User: The target is a GNAT family acetyltransferase from Burkholderiales: MSTPATTSRHQVCSPDAHVELSLNSEGGLAGYTVFNRLVELERRADRYLRAPHSKYDPAYQRRGLATAVYRWGLDAGLCLMTGARQSPGAHALWHALARRYELGYVDLRSKTLRYLGPQVRPQVLDDLHTRMILLGQGWTMDGFCAAAGMR

The starting nanobody is: QVQLVESGGGLVQAGGSLRLSCAASERIDSFFAMGWFRQAPGKEREFVAAILDGANRTDYADSVKGRFTISRDNNKNTISLQMNSLKPEDTAVYYCAARSDFGPLSSEEWYDHWGQGTQVTVSS

Here is the predicted structure of the unmutated complex.
Amino acid sequence: MSTPATTSRHQVCSPDAHVELSLNSEGGLAGYTVFNRLVELERRADRYLRAPHSKYDPAYQRRGLATAVYRWGLDAGLCLMTGARQSPGAHALWHALARRYELGYVDLRSKTLRYLGPQVRPQVLDDLHTRMILLGQGWTMDGFCAAAGMR
Amino acid sequence: QVQLVESGGGLVQAGGSLRLSCAASERIDSFFAMGWFRQAPGKEREFVAAILDGANRTDYADSVKGRFTISRDNNKNTISLQMNSLKPEDTAVYYCAARSDFGPLSSEEWYDHWGQGTQVTVSS
């Protein structure tokens, strides 16, 4: 079975999510990436911070589609944050992205973020309040902390 | 609803400078980005510059890079466009725009809010 060589992206937006659909050359769905609003935070974070996840048809997996969509957001200046749990594949993707984008750890409680540093101990990493963040182009960690009201 | 009001347009000689300003009815730090577009008669509207809040990030069209500078003043709740070394080709109506969601900064379809525009005319 041959898969189409090219994909295109199509946006679907709602108050709580921005979805990037990846369509093959025949118009069929190859997969999607969702940039969710973080309901655990105040709405002011919606403008610069999203929680992404992706799902792709097996025929389109391992082709860098999710990575390309994440980089598209990061290159546009969007920051990303993980959810409370992360699959091994998602974890690997985030660390691969960390080669080009600044990665850090935050504690998310009571609708506030606290910066934990560029690395954390294993016990902290296992805490469900600990999240990874990736900074979009143009952000510094100090600038992110200021925008998020941390420190 | 968001209102954007441009000012500072006018007539200027080639080689001169002009500073545009855009005042917003909401706090400008509530947007993902703000920017400037322009439209010359008979041409499609084109991207000029954009600035993000929180990030140290500005983007420019190739045709204005090095000559124009976008800036933000959160205290006055404005963005500005300093235009130096103006050319007759810069003659256009300049529009301030703002966007709430992330995405390509140079694509006008992503901007949610627009001003009425201000005319800039550069004479030879």

Where does it sit?

Reply: All structures and binding effects here are inferred by computation, not observed. Numbering runs sequentially along each chain, with no antibody scheme. The nanobody's CDR loops cover target helix residues R47 and W72, strand residues H18, F35 and R50, and loop residues G77, G138 and W139. Each candidate alters the template, the best nanobody so far.

User: CDR3's D101 hydrogen-bonds to target H18 and forms a salt bridge with R50. What does D101E do?

Reply: It is predicted to be beneficial and enters the template. E101 forms salt bridges with both target R37 and R50, probably because the longer side chain extends the charge's reach.

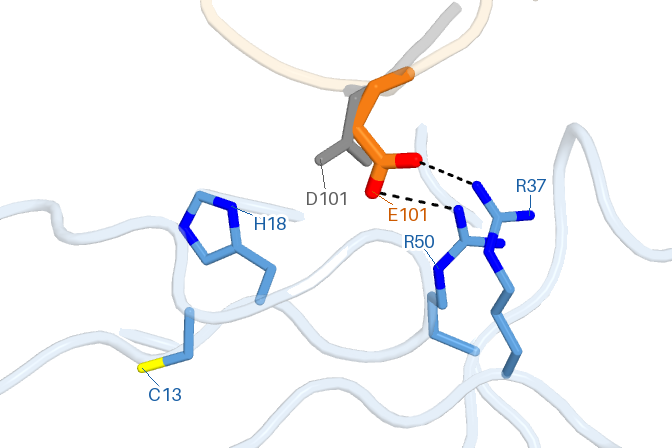
D101E near target H18, R37 and R50, with the old side chain gray, the new one orange and target residues blue. Each close-up shows one of several predicted models, with close polar atoms joined by dashes; the text counts only contacts that most of the models share.

User: CDR2's G54 grazes target W139, G143 and A147. How about G54F?

Reply: This is a much poorer predicted binder, with no reliable placement on the target. The loop, as it stands, may not accommodate the ring.

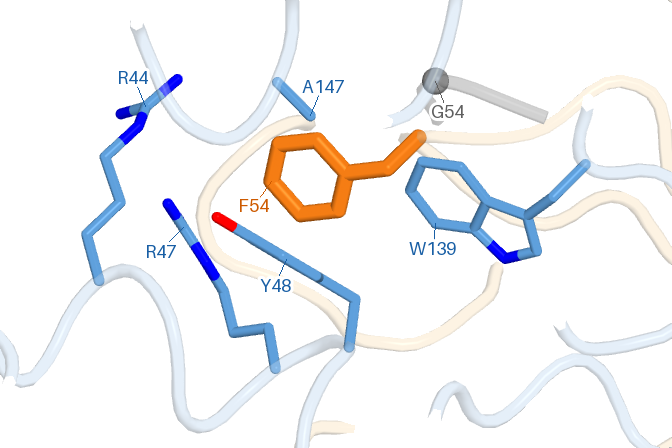
G54F near target Y48, W139 and A147.

User: And G54Y, replacing the same lightly touching glycine?

Reply: It is predicted to be strongly deleterious. The pose is again uncertain, suggesting a similar difficulty with a ring in this setting.

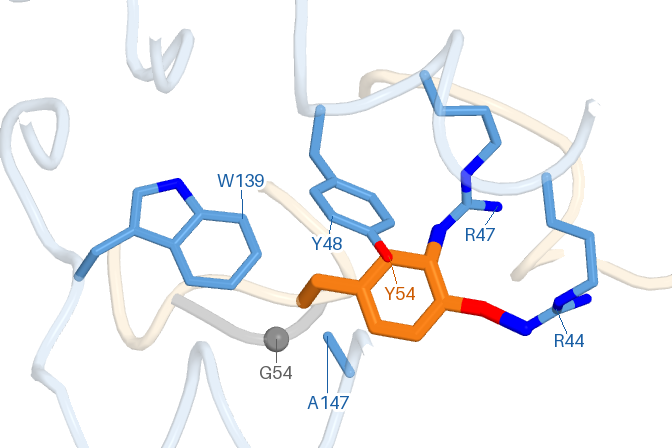
G54Y near target Y48, W139 and A147.

User: CDR3's G103 brushes target A76. What about G103Y?

Reply: The candidate is a far poorer predicted binder and has no dependable pose. The loop may need glycine's small size or backbone freedom.

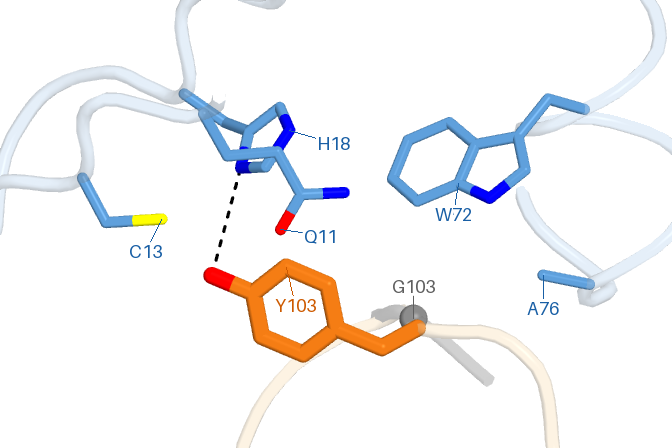
G103Y near target H18, W72 and A76.

User: Consider S30D, F31M and N56G. S30 grazes target R47, F31 grazes R47 and Y48, and N56 shares a backbone hydrogen bond with G138.

Reply: The set is predicted to be deleterious. D30 only skims target R43 and R47, M31 and G56 lack stable contacts, and binder A55 leaves G138. Loosening around G138 may matter, but no substitution is isolated.

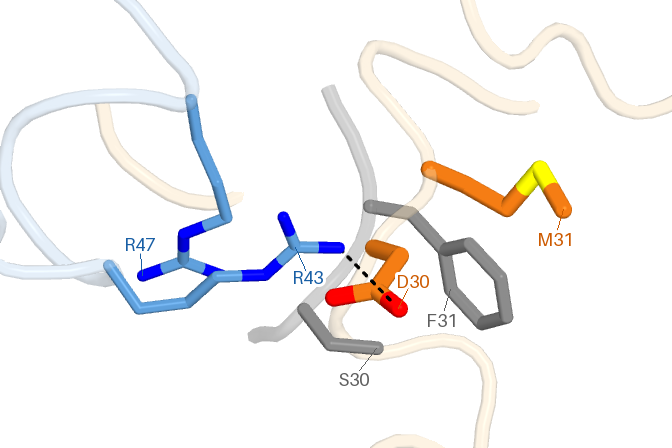
S30D and F31M near target R43 and R47.

User: What about F31W, F32I and D53Y? F31 brushes target R47 and Y48, F32 rests on Y48 and G77, and D53 touches and hydrogen-bonds to Y48.

Reply: They give a much poorer predicted binder. Three neighbors of target Y48 change together, and without a trustworthy pose the cause is unclear.

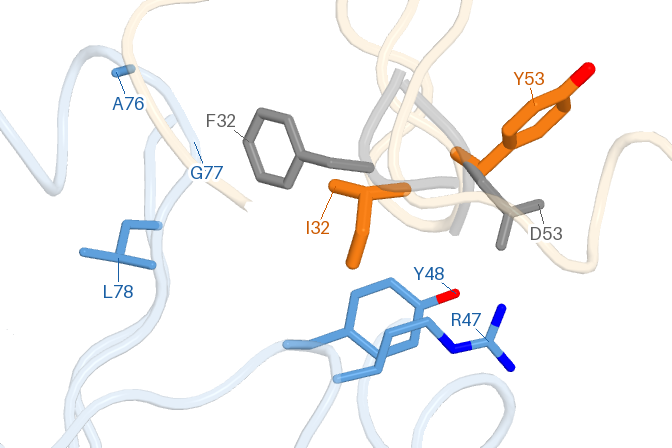
F32I and D53Y near target R47, Y48 and G77.

User: And L52Y, G54D and R57K? L52 skims target A76 and G77, and G54 skims W139, G143 and A147. R57 hydrogen-bonds to D75's backbone and lies against Q137 and G138.

Reply: This combination is predicted to be strongly deleterious, leaving the placement unresolved. Lysine may not reproduce arginine's hydrogen bonding, though either other substitution could be responsible.

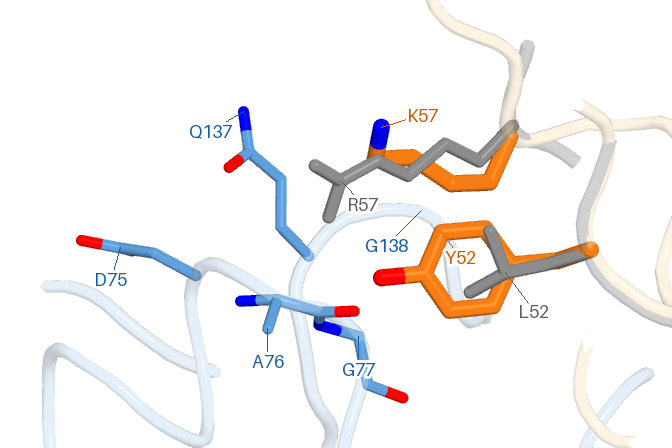
R57K and L52Y, laid onto the earlier design's pose, near target D75, G77 and G138.

User: Take F32Y, D53W and G54F. F32 contacts target Y48 and G77, D53 hydrogen-bonds to Y48, and G54 lies lightly by W139.

Reply: The result is a far poorer predicted binder with no credible pose. Adjacent rings at 53 and 54 could crowd the loop.

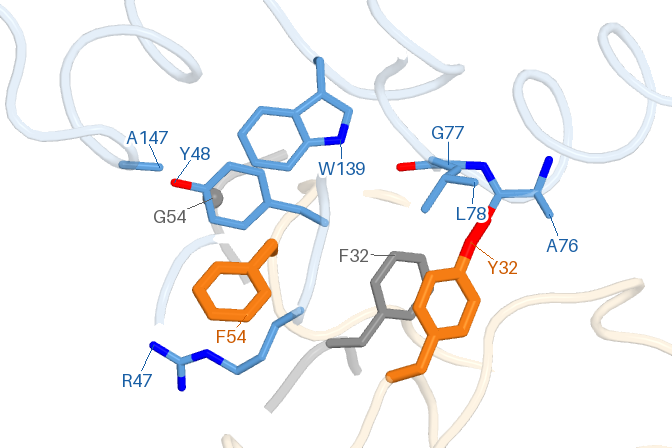
F32Y and G54F near target Y48, G77 and W139.

User: How about G54E, E101Q and W110H? G54 grazes target W139, E101 pairs with R37 and R50, and W110 leans on H18.

Reply: Together they are predicted to be highly deleterious, and no clear pose emerges. Glutamine cannot form salt bridges, which is one possible cause among three changes.

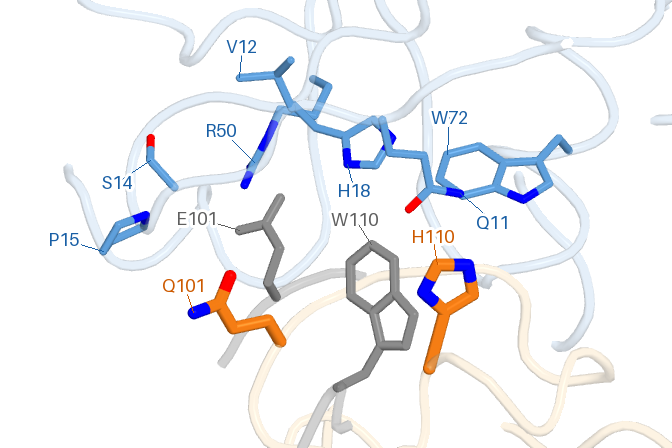
W110H and E101Q near target H18, R50 and W72.

User: CDR2's T58 has no stable target contact. What does T58R do?

Reply: It makes a better predicted binder and is carried forward. R58 makes no lasting contact either, so the contacts do not explain the gain.

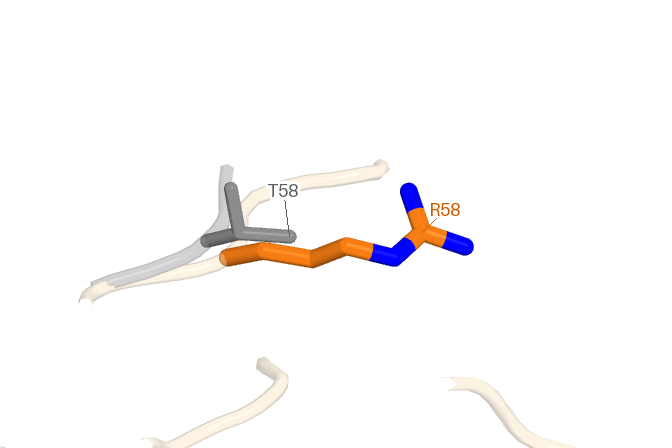
T58R, with no target residue close enough to draw.

User: What about D29E, S30G and L52A? D29 has a backbone hydrogen bond with target R47, S30 brushes R47, and L52 brushes G77 and W139.

Reply: The trio is predicted to be strongly deleterious, with an unreliable pose. Smaller side chains at 30 and 52 might leave the loops less well supported.

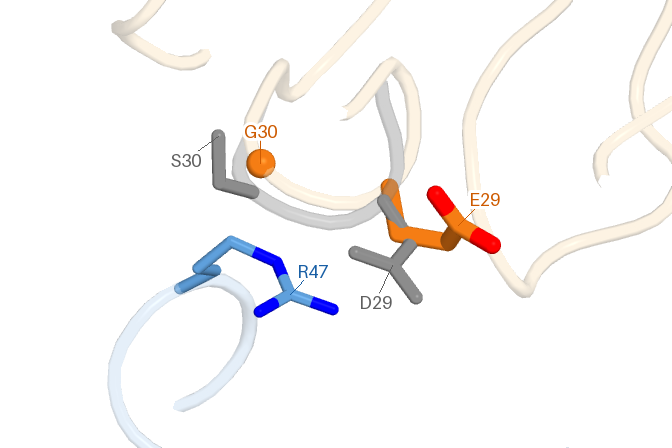
D29E and S30G near target R47.

User: Consider D53V, G54F and N56D. D53 forms a salt bridge with target R47, G54 grazes W139, G143 and A147, and N56 now has no stable contact.

Reply: This is a much better predicted binder and becomes the template. F54 nestles among target R44, R47, Y48, W139 and A147, while V53 makes no lasting contact and D56 skims G138. Binder S100 gains a backbone hydrogen bond with R47, E101 a hydrogen bond with H18, and F102 a contact with G73. Binder D29 loses its bond to R47, and F32 leaves Y48.

Since G54F alone was strongly deleterious in the earlier prediction, the ring apparently depends on its surroundings. V53, D56 or the inherited R58 may let it settle, but their roles are not separated.

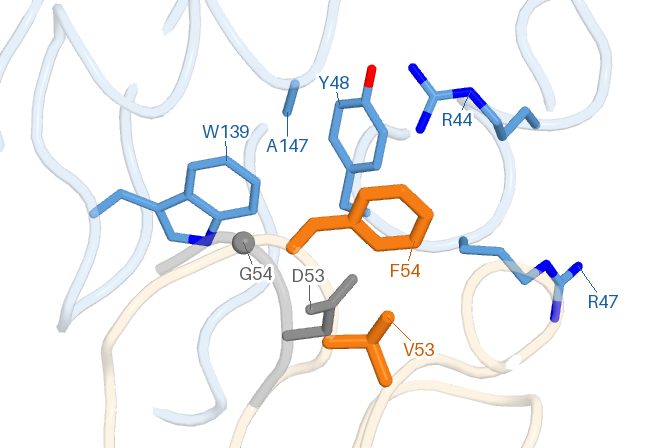
G54F and D53V near target R44, R47, Y48, W139 and A147.

User: With F54 against those helix residues and target W139, what does F54L do?

Reply: It is predicted to be deleterious. L54 keeps only target Y48 and W139. Binder D29 and D56 gain backbone hydrogen bonds, but S100 loses its bond to R47, and R57 loses its Q137 bond and G138 contact. Leucine probably fills the hollow less fully.

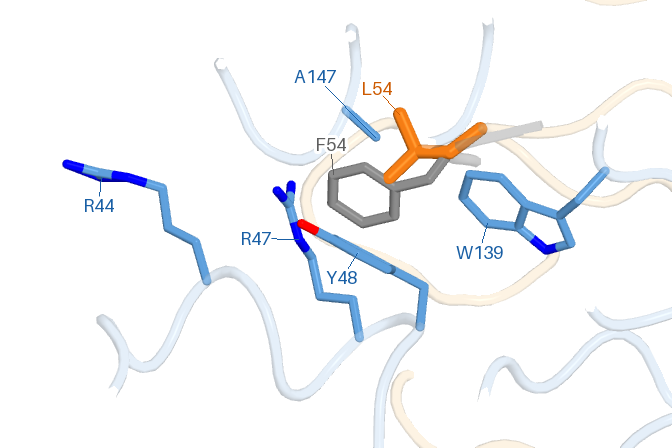
F54L near target R47, Y48 and W139.

User: And A55W, F102Y and W110Y? A55 touches target W139. F102 sits among H18, F35, R50, W72, G73 and L78, and W110 covers Q11, H18 and W72.

Reply: That candidate is a far poorer predicted binder, with no settled pose. F102's largely hydrophobic pocket may not accept a hydroxyl, though the other changes cloud this.

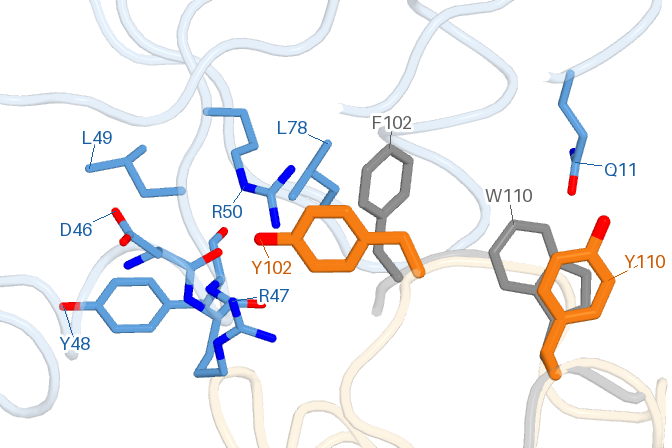
F102Y and W110Y, laid onto the earlier design's pose, near target Q11, R50 and L78.

User: What of F54L, R57Y and G103N? F54 occupies the hollow by target Y48 and W139, R57 bonds to the D75 and Q137 backbones, and G103 grazes W72 and A76.

Reply: They are predicted to be strongly deleterious, and the placement is doubtful. F54L alone costs less, so replacing R57, G103 or both probably adds harm.

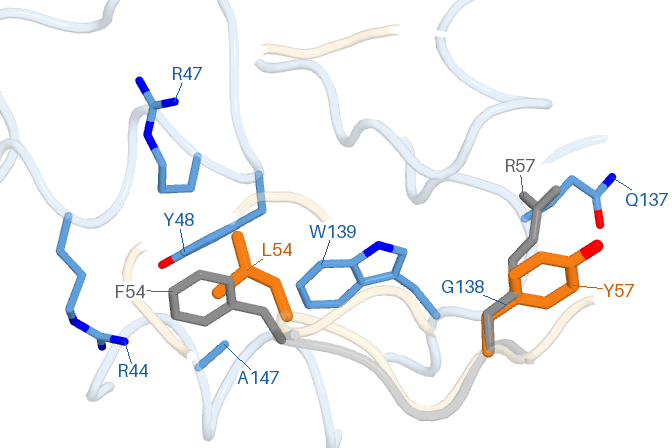
R57Y and F54L, laid onto the earlier design's pose, near target Y48, Q137 and W139.

User: How about S100F, F102Y and G103E? S100 has a backbone hydrogen bond with target R47, F102 fills the pocket by F35 and W72, and G103 skims W72 and A76.

Reply: The outcome is a much poorer predicted binder lacking a reliable pose. Three larger side chains may crowd the CDR3 tip.

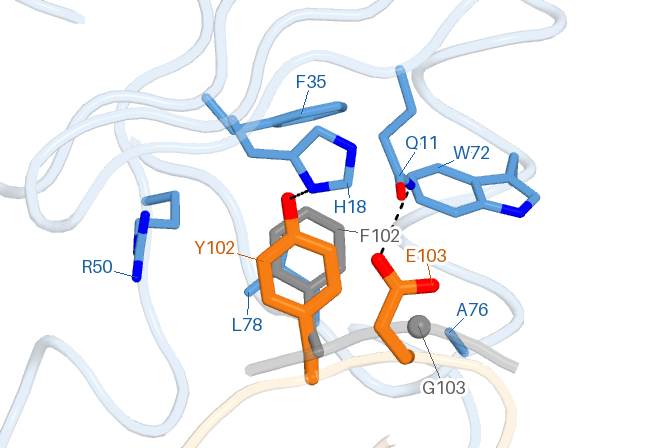
F102Y and G103E near target F35, W72 and A76.

User: And F54A, removing the ring that meets target R44, R47, Y48, W139 and A147?

Reply: It is predicted to be deleterious. A54 reaches only target W139, and binder S100 loses its bond to R47. As with leucine, this suggests that the ring contributes in this template.

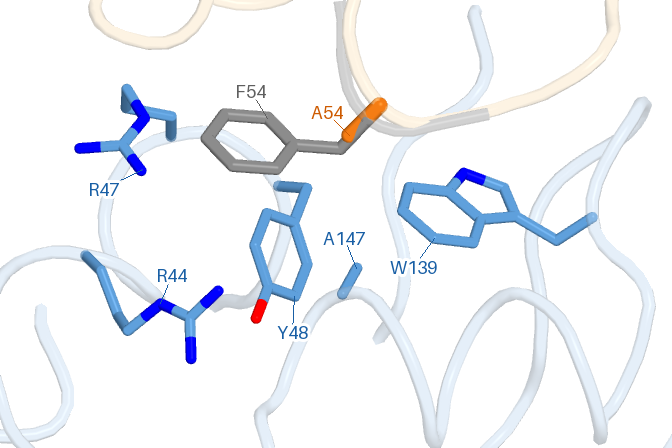
F54A near target R47, Y48 and W139.

User: Which design is best overall?

Reply: The one carrying D53V, G54F, N56D, T58R and D101E is a far better predicted binder than the start, with a confidently modelled interface: QVQLVESGGGLVQAGGSLRLSCAASERIDSFFAMGWFRQAPGKEREFVAAILVFADRRDYADSVKGRFTISRDNNKNTISLQMNSLKPEDTAVYYCAARSEFGPLSSEEWYDHWGQGTQVTVSS

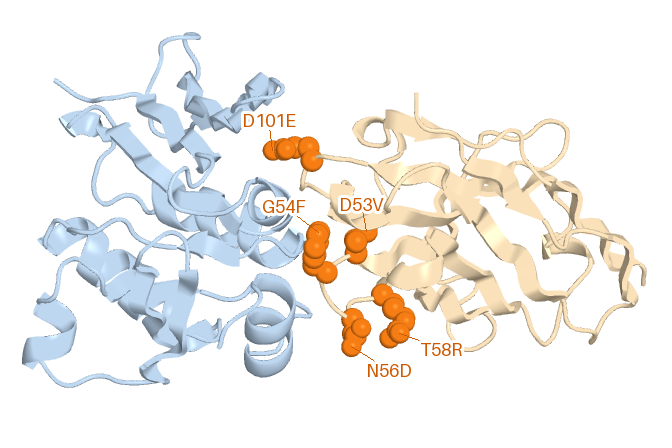
The whole final complex, with the target pale blue, the binder pale orange and side chains differing from the start as orange spheres.

User: What does this target want from a binder?

Reply: The predictions favor two aromatic anchors: F102 in the pocket around target F35, W72 and L78, and F54 between Y48 and W139, the latter only in the loop carrying V53, D56 and R58. They favor glutamate at 101 facing target R50. They also retain arginine at 57 for backbone hydrogen bonds, and nonpolar contacts from F32, L52, A55, P104 and W110, although none of these, nor F102, is varied alone.

They disfavor shrinking F54, adding a ring at 54 to the otherwise unchanged starting loop, and enlarging G103. Tyrosine at 102 also warrants caution, though it appears only in combinations.